Nanobody mutations at a helical face of ClpS

A leucine on one helix of the target lies where side chains from the nanobody's CDR1 and CDR2 loops converge. The target is ClpS, the ATP-dependent Clp protease adapter protein from Spirochaetales, and the binder is a 112-residue VHH. All structures and binding effects here are computational estimates that only experiments could confirm.

Target sequence: MEKQNGNEVRETGNGVEAVVDSYNEIMEPRDCTVFLLNDDFTTKEFVVEVLTAIFHKGTEEATVLMETVHMQGKAAVGVYARDIAVTLAALTVKTARENGFPLRCELEEL

Starting nanobody: EVQLVESGGGLVQAGGSLRLSCVASGITIKNELMAWYRQPPGNERDWVATIFRDVTVDADSVKGRFTVSRDNAKNTLYLQMNSLEPEDTATYYCWDAAGEIWGQGTLVTVSS

Folding the sequences together gives this model.
């Protein structure tokens, strides 16, 4: 359990010293929240299908999220590394357009 | 045990082509949500292209040049890269969404 690598950096004053363990040399992207946005044309059934098939939500959670999109105008679907969030959002939008829906996603970095 | 193993990387001159392969074992990739990512030296990992069922979507930076596809009989995901530019130099990774599994990566270096 260790501390992990014990190479944490603390900076006071004027500079920042980065702490990098060997695991972090791959420079993983920062986390993002993916939101689905409401519109007047995308069906509730399609939103549930997106949430289950692309975002791997269970049916009950997907239904709650779909209702949140409808009632609140948007819902946070999940938190993912930025590159994965972009993937899921791009696929969602492309799939929606191929089905004739204007469904949109929004990403917000944490 | 689920594994994704990438291959096909190497050194290529600008304007050239390469095809990367990602062989899956322990899962069947038919209809899976899978993607290619890349990490340029010294930079964050970035998305390249995604395939899910019969839908593909590409990042703007590679649109028209790269094509993702799969061969279900070989349980293999492909990335065909054409018109390569030095900016495409990166380690390319295969990813499976359902298992949250990454391959080990294959290095592509594009020289001018």
């Amino acid at each position: 359990m260790e501390k992990q690598n014990g190479n944490e950096v603390r900076e006071t004053g004027n500079g920042v010293e980065a702490v990098v363990d060997s695991y972090n040399e791959i420079m993983e992207p920062r986390d993002c929240t993916v939101f689905l946005l409401n519109d007047d044309f995308t069906t509730k059934e399609f939103v549930v299908e997106v949430l289950t098939a692309i975002f791997h939500k269970g049916t009950e959670e997907a239904t709650v999220l779909m209702e949140t999109v409808h009632m609140q105008g948007k819902a946070a679907v999940g938190v993912y590394a930025r590159d994965i969030a972009v993937t899921l959002a791009a696929l969602t939008v492309k799939t929606a357009r191929e089905n004739g829906f204007p469904l949109r996603c929004e990403l917000e970095e944490l | 045990e689920v594994q994704l193993v990438e291959s096909g990387g190497g050194l290529v001159q600008a304007g050239g082509s390469l095809r990367l392969s990602c062989v899956a074992s322990g899962i069947t990739i038919k209809n899976e949500l899978m993607a290619w990512y890349r990490q340029p030296p010294g930079n964050e990992r970035d998305w390249v292209a995604t395939i899910f069922r019969d839908v593909t979507v590409d990042a703007d930076s590679v649109k028209g040049r790269f094509t993702v596809s799969r061969d279900n009989a070989k349980n293999t995901l492909y990335l065909q890269m054409n018109s390569l530019e030095p900016e495409d130099t990166a380690t390319y990774y295969c990813w499976d969404a359902a298992g949250e599994i990454w391959g080990q990566g294959t290095l592509v270096t594009v020289s001018s």

Numbering runs sequentially along each chain, with no antibody scheme. The leucine is target L91, contacted at the outset by binder L33, F52, V55 and V57. The nanobody's framework covers the neighbouring target D83, I84 and T87, while binder E44, R45 and R53 form salt bridges with target R82, D83 and E49, respectively. Each mutant is made from the running best and compared with it, beginning with the starting nanobody.

The first mutant, T50S with A97V, is predicted to be severely damaging. Binder T50 in CDR2 rests against target T87, and A97 in CDR3 only grazes target H56. The mutations remove a methyl group from one site and add branched bulk to the other. No reliable complex emerges, so neither can be singled out, and both are dropped.

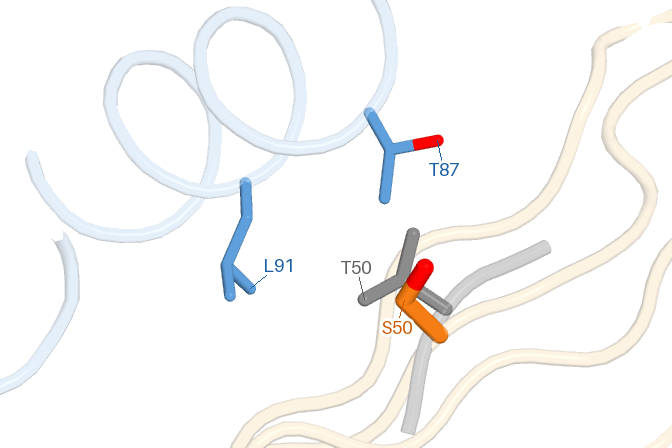
T50S beside target T87 and L91, with the old side chain in gray, the new one in orange and target residues in blue. In every panel, a dashed line is a polar contact in that particular model; the text follows the consensus of the predictions, so the two can differ.

L33F gives a large predicted loss. The original CDR1 leucine lies against target I54 and L91, whereas the phenylalanine mutant cannot be placed on the target with confidence. A rigid ring may be too large for this space despite being suitably hydrophobic. L33 stays.

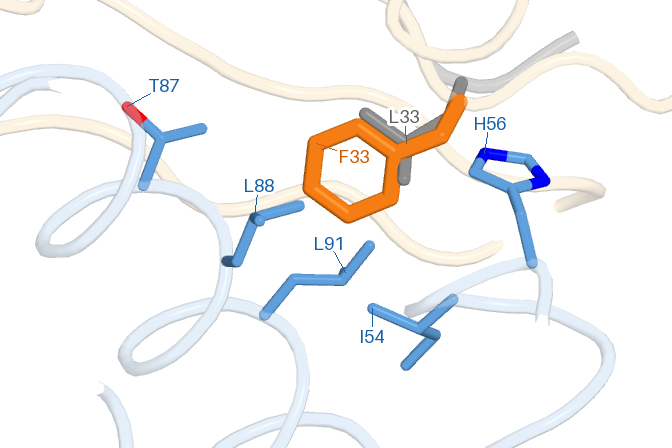
L33F with target I54, H56, T87, L88 and L91.

V55I is predicted to improve binding. In CDR2, the valine touches target L91, K94 and E98, while the isoleucine settles against K94 and T95. Its extra carbon plausibly gives a better fit to the nonpolar stem of the lysine and the methyl of the threonine. This mutant becomes the running best.

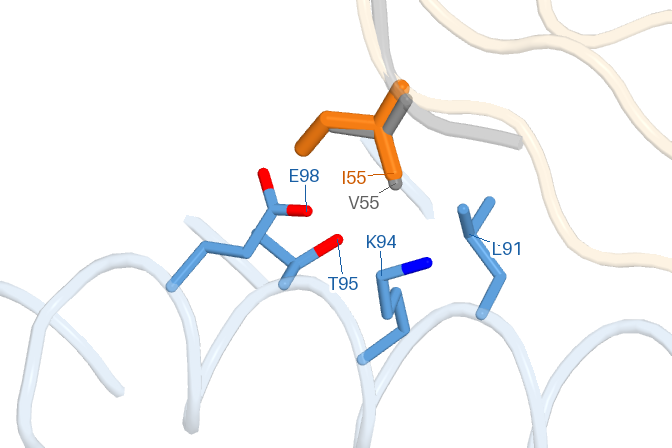
V55I with target L91, K94, T95 and E98.

Together, L33A and A35T are predicted to impair binding greatly. In CDR1, alanine at 33 gives up target I54 and hardly reaches L91, while threonine at 35 firms up a marginal contact with target T87. Binder T50 shifts from T87 to L91, and binder R45 stops packing against target D83. Uncovering the hydrophobic patch is a likely cost, though the mutations are not separated. Neither is kept.

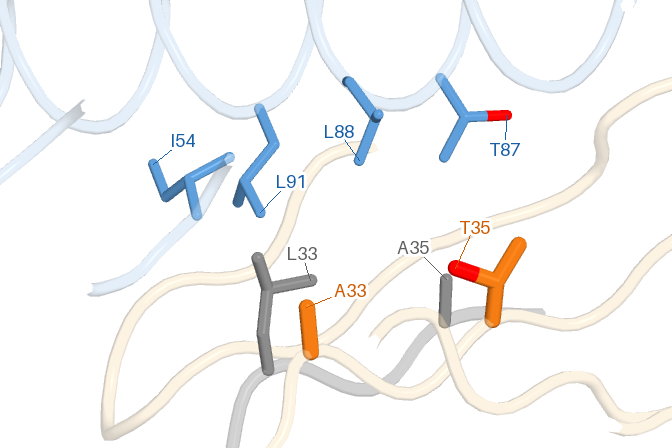
L33A and A35T with target I54, T87, L88 and L91.

F52W is predicted to be tolerated, with essentially no change. Either CDR2 ring covers target A53, I54 and L91, and binder I55 now touches L91 too. There seems to be room for the larger indole but no clear reward for it, so the running best retains F52.

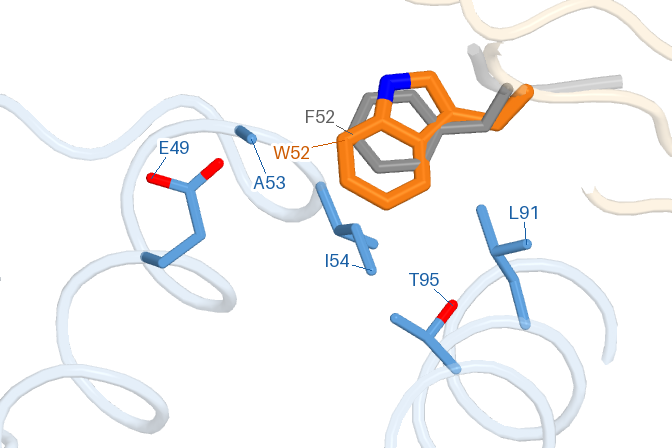
F52W with target E49, A53, I54, L91 and T95.

Combining T28S with A97S is predicted to be advantageous. Position 28 in CDR1 has no lasting target contact with either side chain. A97 has none in the running best either, but the serine hydrogen-bonds to target H56. That bond is the more visible explanation, although an indirect effect of S28 remains possible. Both mutations are carried forward.

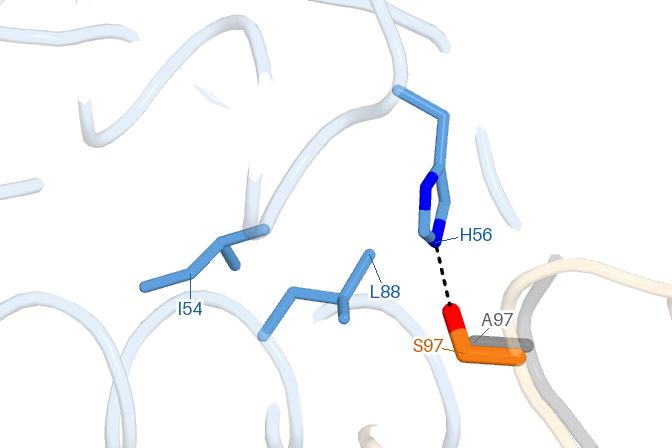
A97S with target I54, H56 and L88.

I55E with S97G brings a large predicted loss. Binder position 55 trades its packing on target K94 and T95 for a negative charge close to target E98, while glycine at 97 loses the hydrogen bond to target H56. Charge repulsion and the missing bond could both contribute. The running best is unchanged.

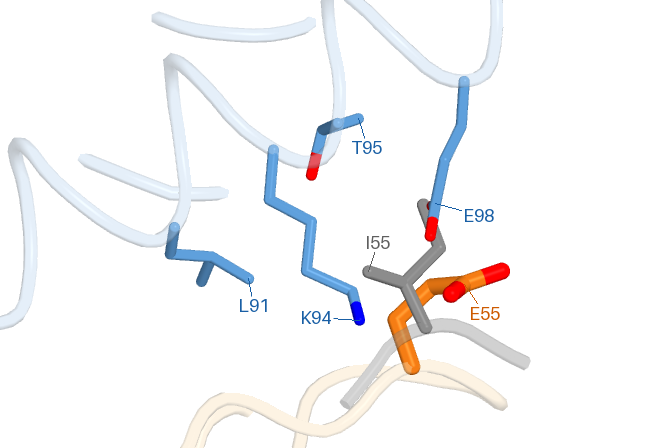
I55E with target L91, K94, T95 and E98.

The mutant carrying F52L, T56W, S97H and A98G is predicted to be highly damaging. It alters the ring over target A53, I54 and L91, the CDR2 residue whose backbone bonds to target K94, and the CDR3 residues beside target H56. With no dependable binding arrangement to inspect, the cause stays open. None of these mutations is retained.

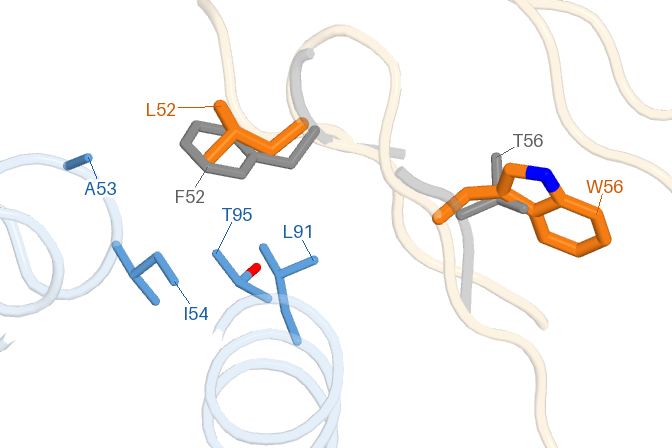
F52L and T56W with target A53, I54, L91 and T95.

T50I with I55F is predicted to weaken binding sharply. Both new side chains reach further: I50 adds target L91 to its T87 contact, and F55 adds target L91 and E98 to K94 and T95. Yet binder W47 loses its packing on target T87, binder T56 its backbone bond to K94, and binder V57 its contact with target A90. The added bulk may wedge these neighbours off the helix, and the pair is set aside.

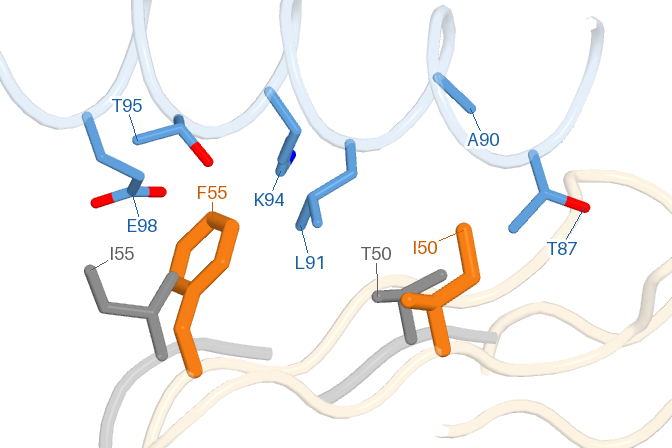
I55F and T50I with target T87, A90, L91, K94, T95 and E98.

L33I, F52W, T56E and A98K together give a predicted gain. Binder I33 and W52 keep their predecessors' partners on the target's hydrophobic patch. E56 loses the backbone bond and only brushes target K94, so the model shows no salt bridge there despite the opposite charges. K98 turns a glancing contact with target H56 into real packing, as a long side chain can against a ring. F52W alone was neutral earlier, but the credit cannot be assigned further. All four mutations enter the running best.

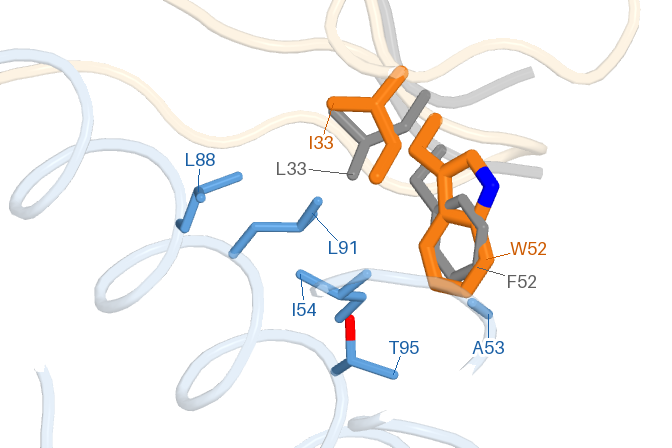
F52W and L33I with target A53, I54, L88, L91 and T95.

S97G on its own is predicted to impair binding. The serine's hydrogen bond to target H56 disappears, and glycine makes no stable contact in its place. This isolates a contribution from S97, probably through its hydroxyl, though glycine may also loosen CDR3. The serine stays.

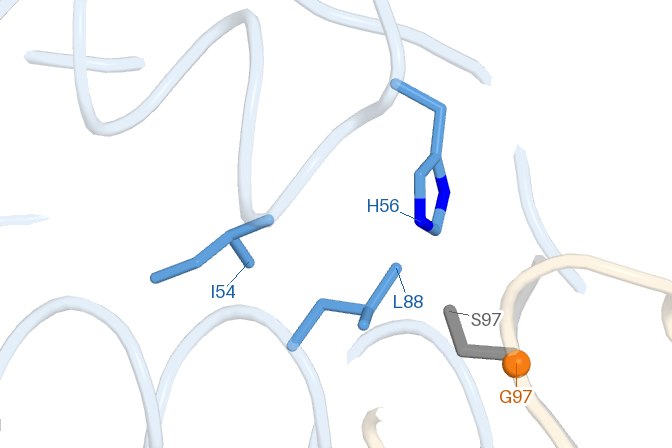
S97G with target I54, H56 and L88.

For I33V with K98T, the predicted loss is large. The valine still meets target I54 and L91, but the threonine scarcely reaches target H56. Elsewhere, binder W95 picks up target L88, and the salt bridge between binder E44 and target R82 is lost. Shortening both side chains may let the nanobody shift on the surface. Both mutations are discarded.

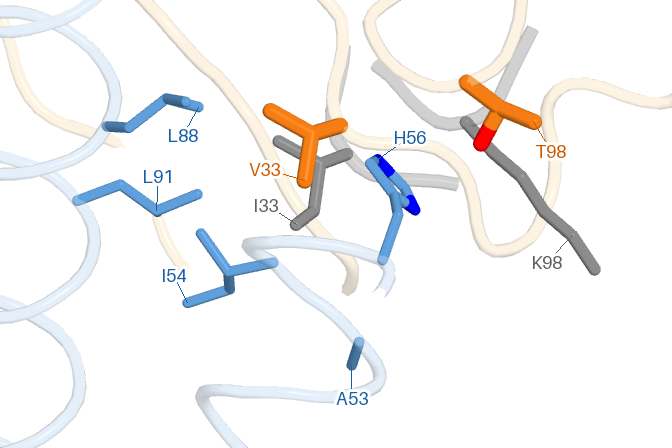
I33V and K98T with target A53, I54, H56, L88 and L91.

I33L paired with S97I is predicted to be strongly damaging. Leucine keeps the contacts with target I54 and L91, while I97 exchanges the bond to target H56 for packing on target L88. Binder R45 also loses its packing on target D83. Since leucine served at 33 in earlier running bests, suspicion falls mainly on the nonpolar residue at 97. The running best stands.

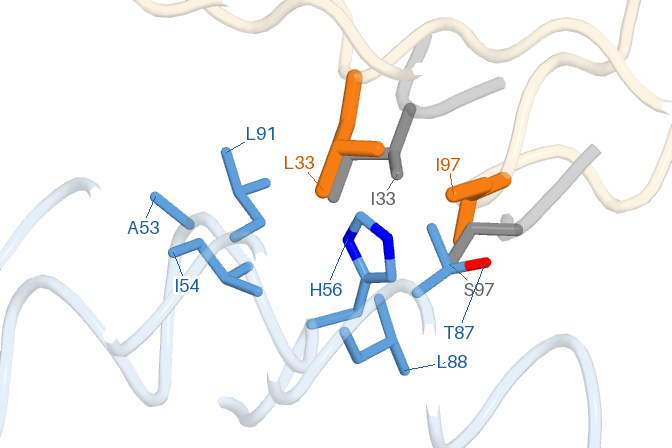
I33L and S97I with target A53, I54, H56, T87, L88 and L91.

W52D with S97L is predicted to impair binding severely. The aspartate retains target L91 but leaves A53 and I54, putting a charge where a ring covered nonpolar surface. L97 contacts target L88 and cannot bond to H56. Binder Y37 gains a hydrogen bond to the backbone of target D83, but binder R53 loses its salt bridge to target E49 and binder V57 leaves L91. Either mutation could be costly, and neither is adopted.

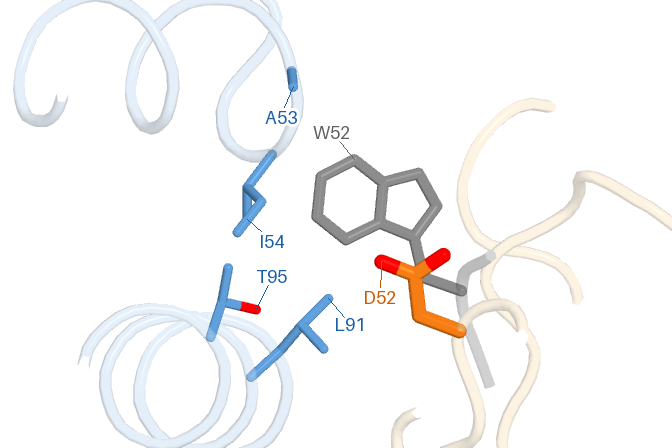
W52D with target A53, I54, L91 and T95.

A large predicted loss follows from I33L, R53L, I55L and V57A. The set swaps isoleucine for leucine at 33 and 55, removes the charge that pairs with target E49, and trims the valine lying on target A90, L91 and K94. The resulting complex is too uncertain to show which change matters. The running best is kept.

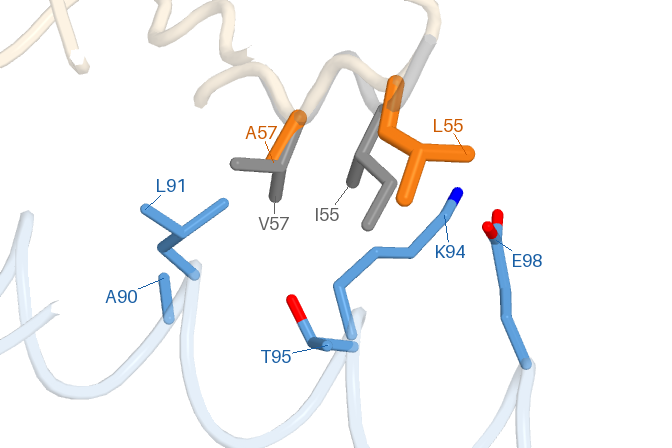
I55L and V57A, with the mutant laid onto the earlier design's pose, beside target A90, L91, K94, T95 and E98.

I33F is predicted to be very damaging. Isoleucine fits against target I54 and L91, but phenylalanine again yields no trustworthy complex. Seeing this in two backgrounds strengthens the inference that the site lacks room for a ring. I33 remains.

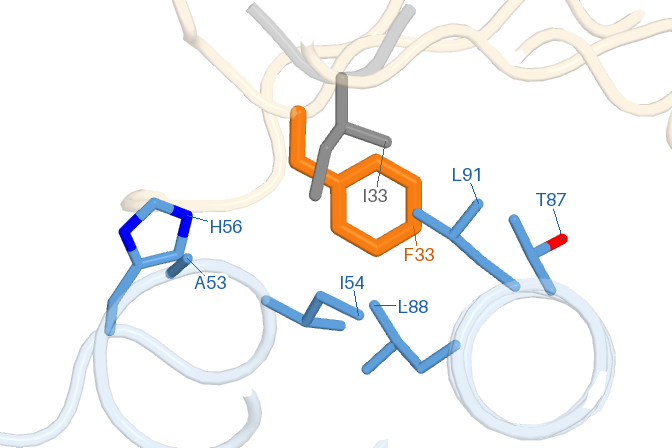
I33F with target A53, I54, H56, T87, L88 and L91.

S97E leaves predicted binding about the same. Glutamate preserves the hydrogen bond to target H56 and also packs against H56 and L88. Contact with L88 is therefore not harmful in itself, which suggests that the isoleucine and leucine mutants suffered from losing the polar partner for H56. With no clear advantage, S97E is not carried forward.

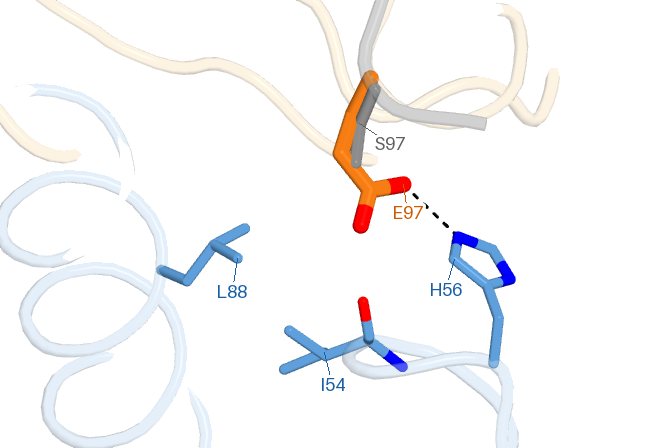
S97E with target I54, H56 and L88.

The best design overall carries T28S, L33I, F52W, V55I, T56E, A97S and A98K. It has a confidently modelled interface and a large predicted gain over the starting nanobody.

Final nanobody: EVQLVESGGGLVQAGGSLRLSCVASGISIKNEIMAWYRQPPGNERDWVATIWRDIEVDADSVKGRFTVSRDNAKNTLYLQMNSLEPEDTATYYCWDSKGEIWGQGTLVTVSS

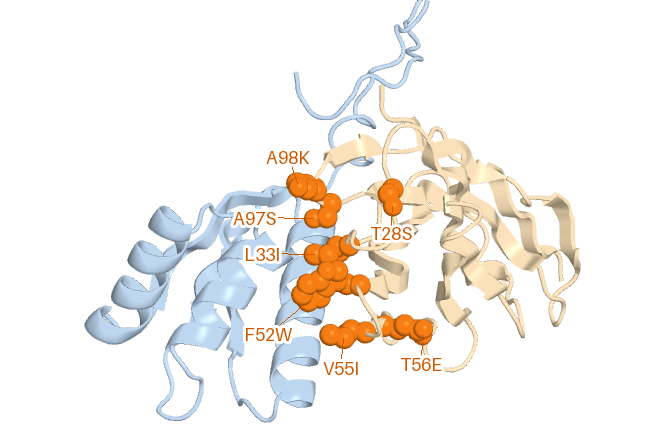
The whole final complex, with the target in pale blue, the binder in pale orange and the side chains that differ from the start as orange spheres.

The predictions favor close-fitting hydrophobic cover for target A53, I54 and L91, with isoleucine or leucine at binder position 33 and tryptophan or phenylalanine at 52. Along target A90 to T95, they favor isoleucine at 55 beside the original V57. At target H56, they favor a hydrogen-bonding serine or glutamate at 97. Lysine at 98 packs there too, although its contribution is never isolated.

The rest of the modelled interface uses original residues. Binder Y37, W47, T50, W95 and W102 cover the stretch from target D83 to A90, and binder Q39, E44 and R45 hydrogen-bond to the target backbone at I26 and M27. Binder E44, R45 and R53 supply charges complementary to target R82, D83 and E49. Of these residues, only T50 and R53 are mutated, always in combinations with large predicted losses.

The clearest things to avoid are phenylalanine at binder position 33 and glycine at 97. On the weaker evidence of combined mutations, the predictions also disfavor smaller side chains at 33, bulky nonpolar ones at 97, acidic ones at 52 or 55, and added bulk at 50 and 55 together.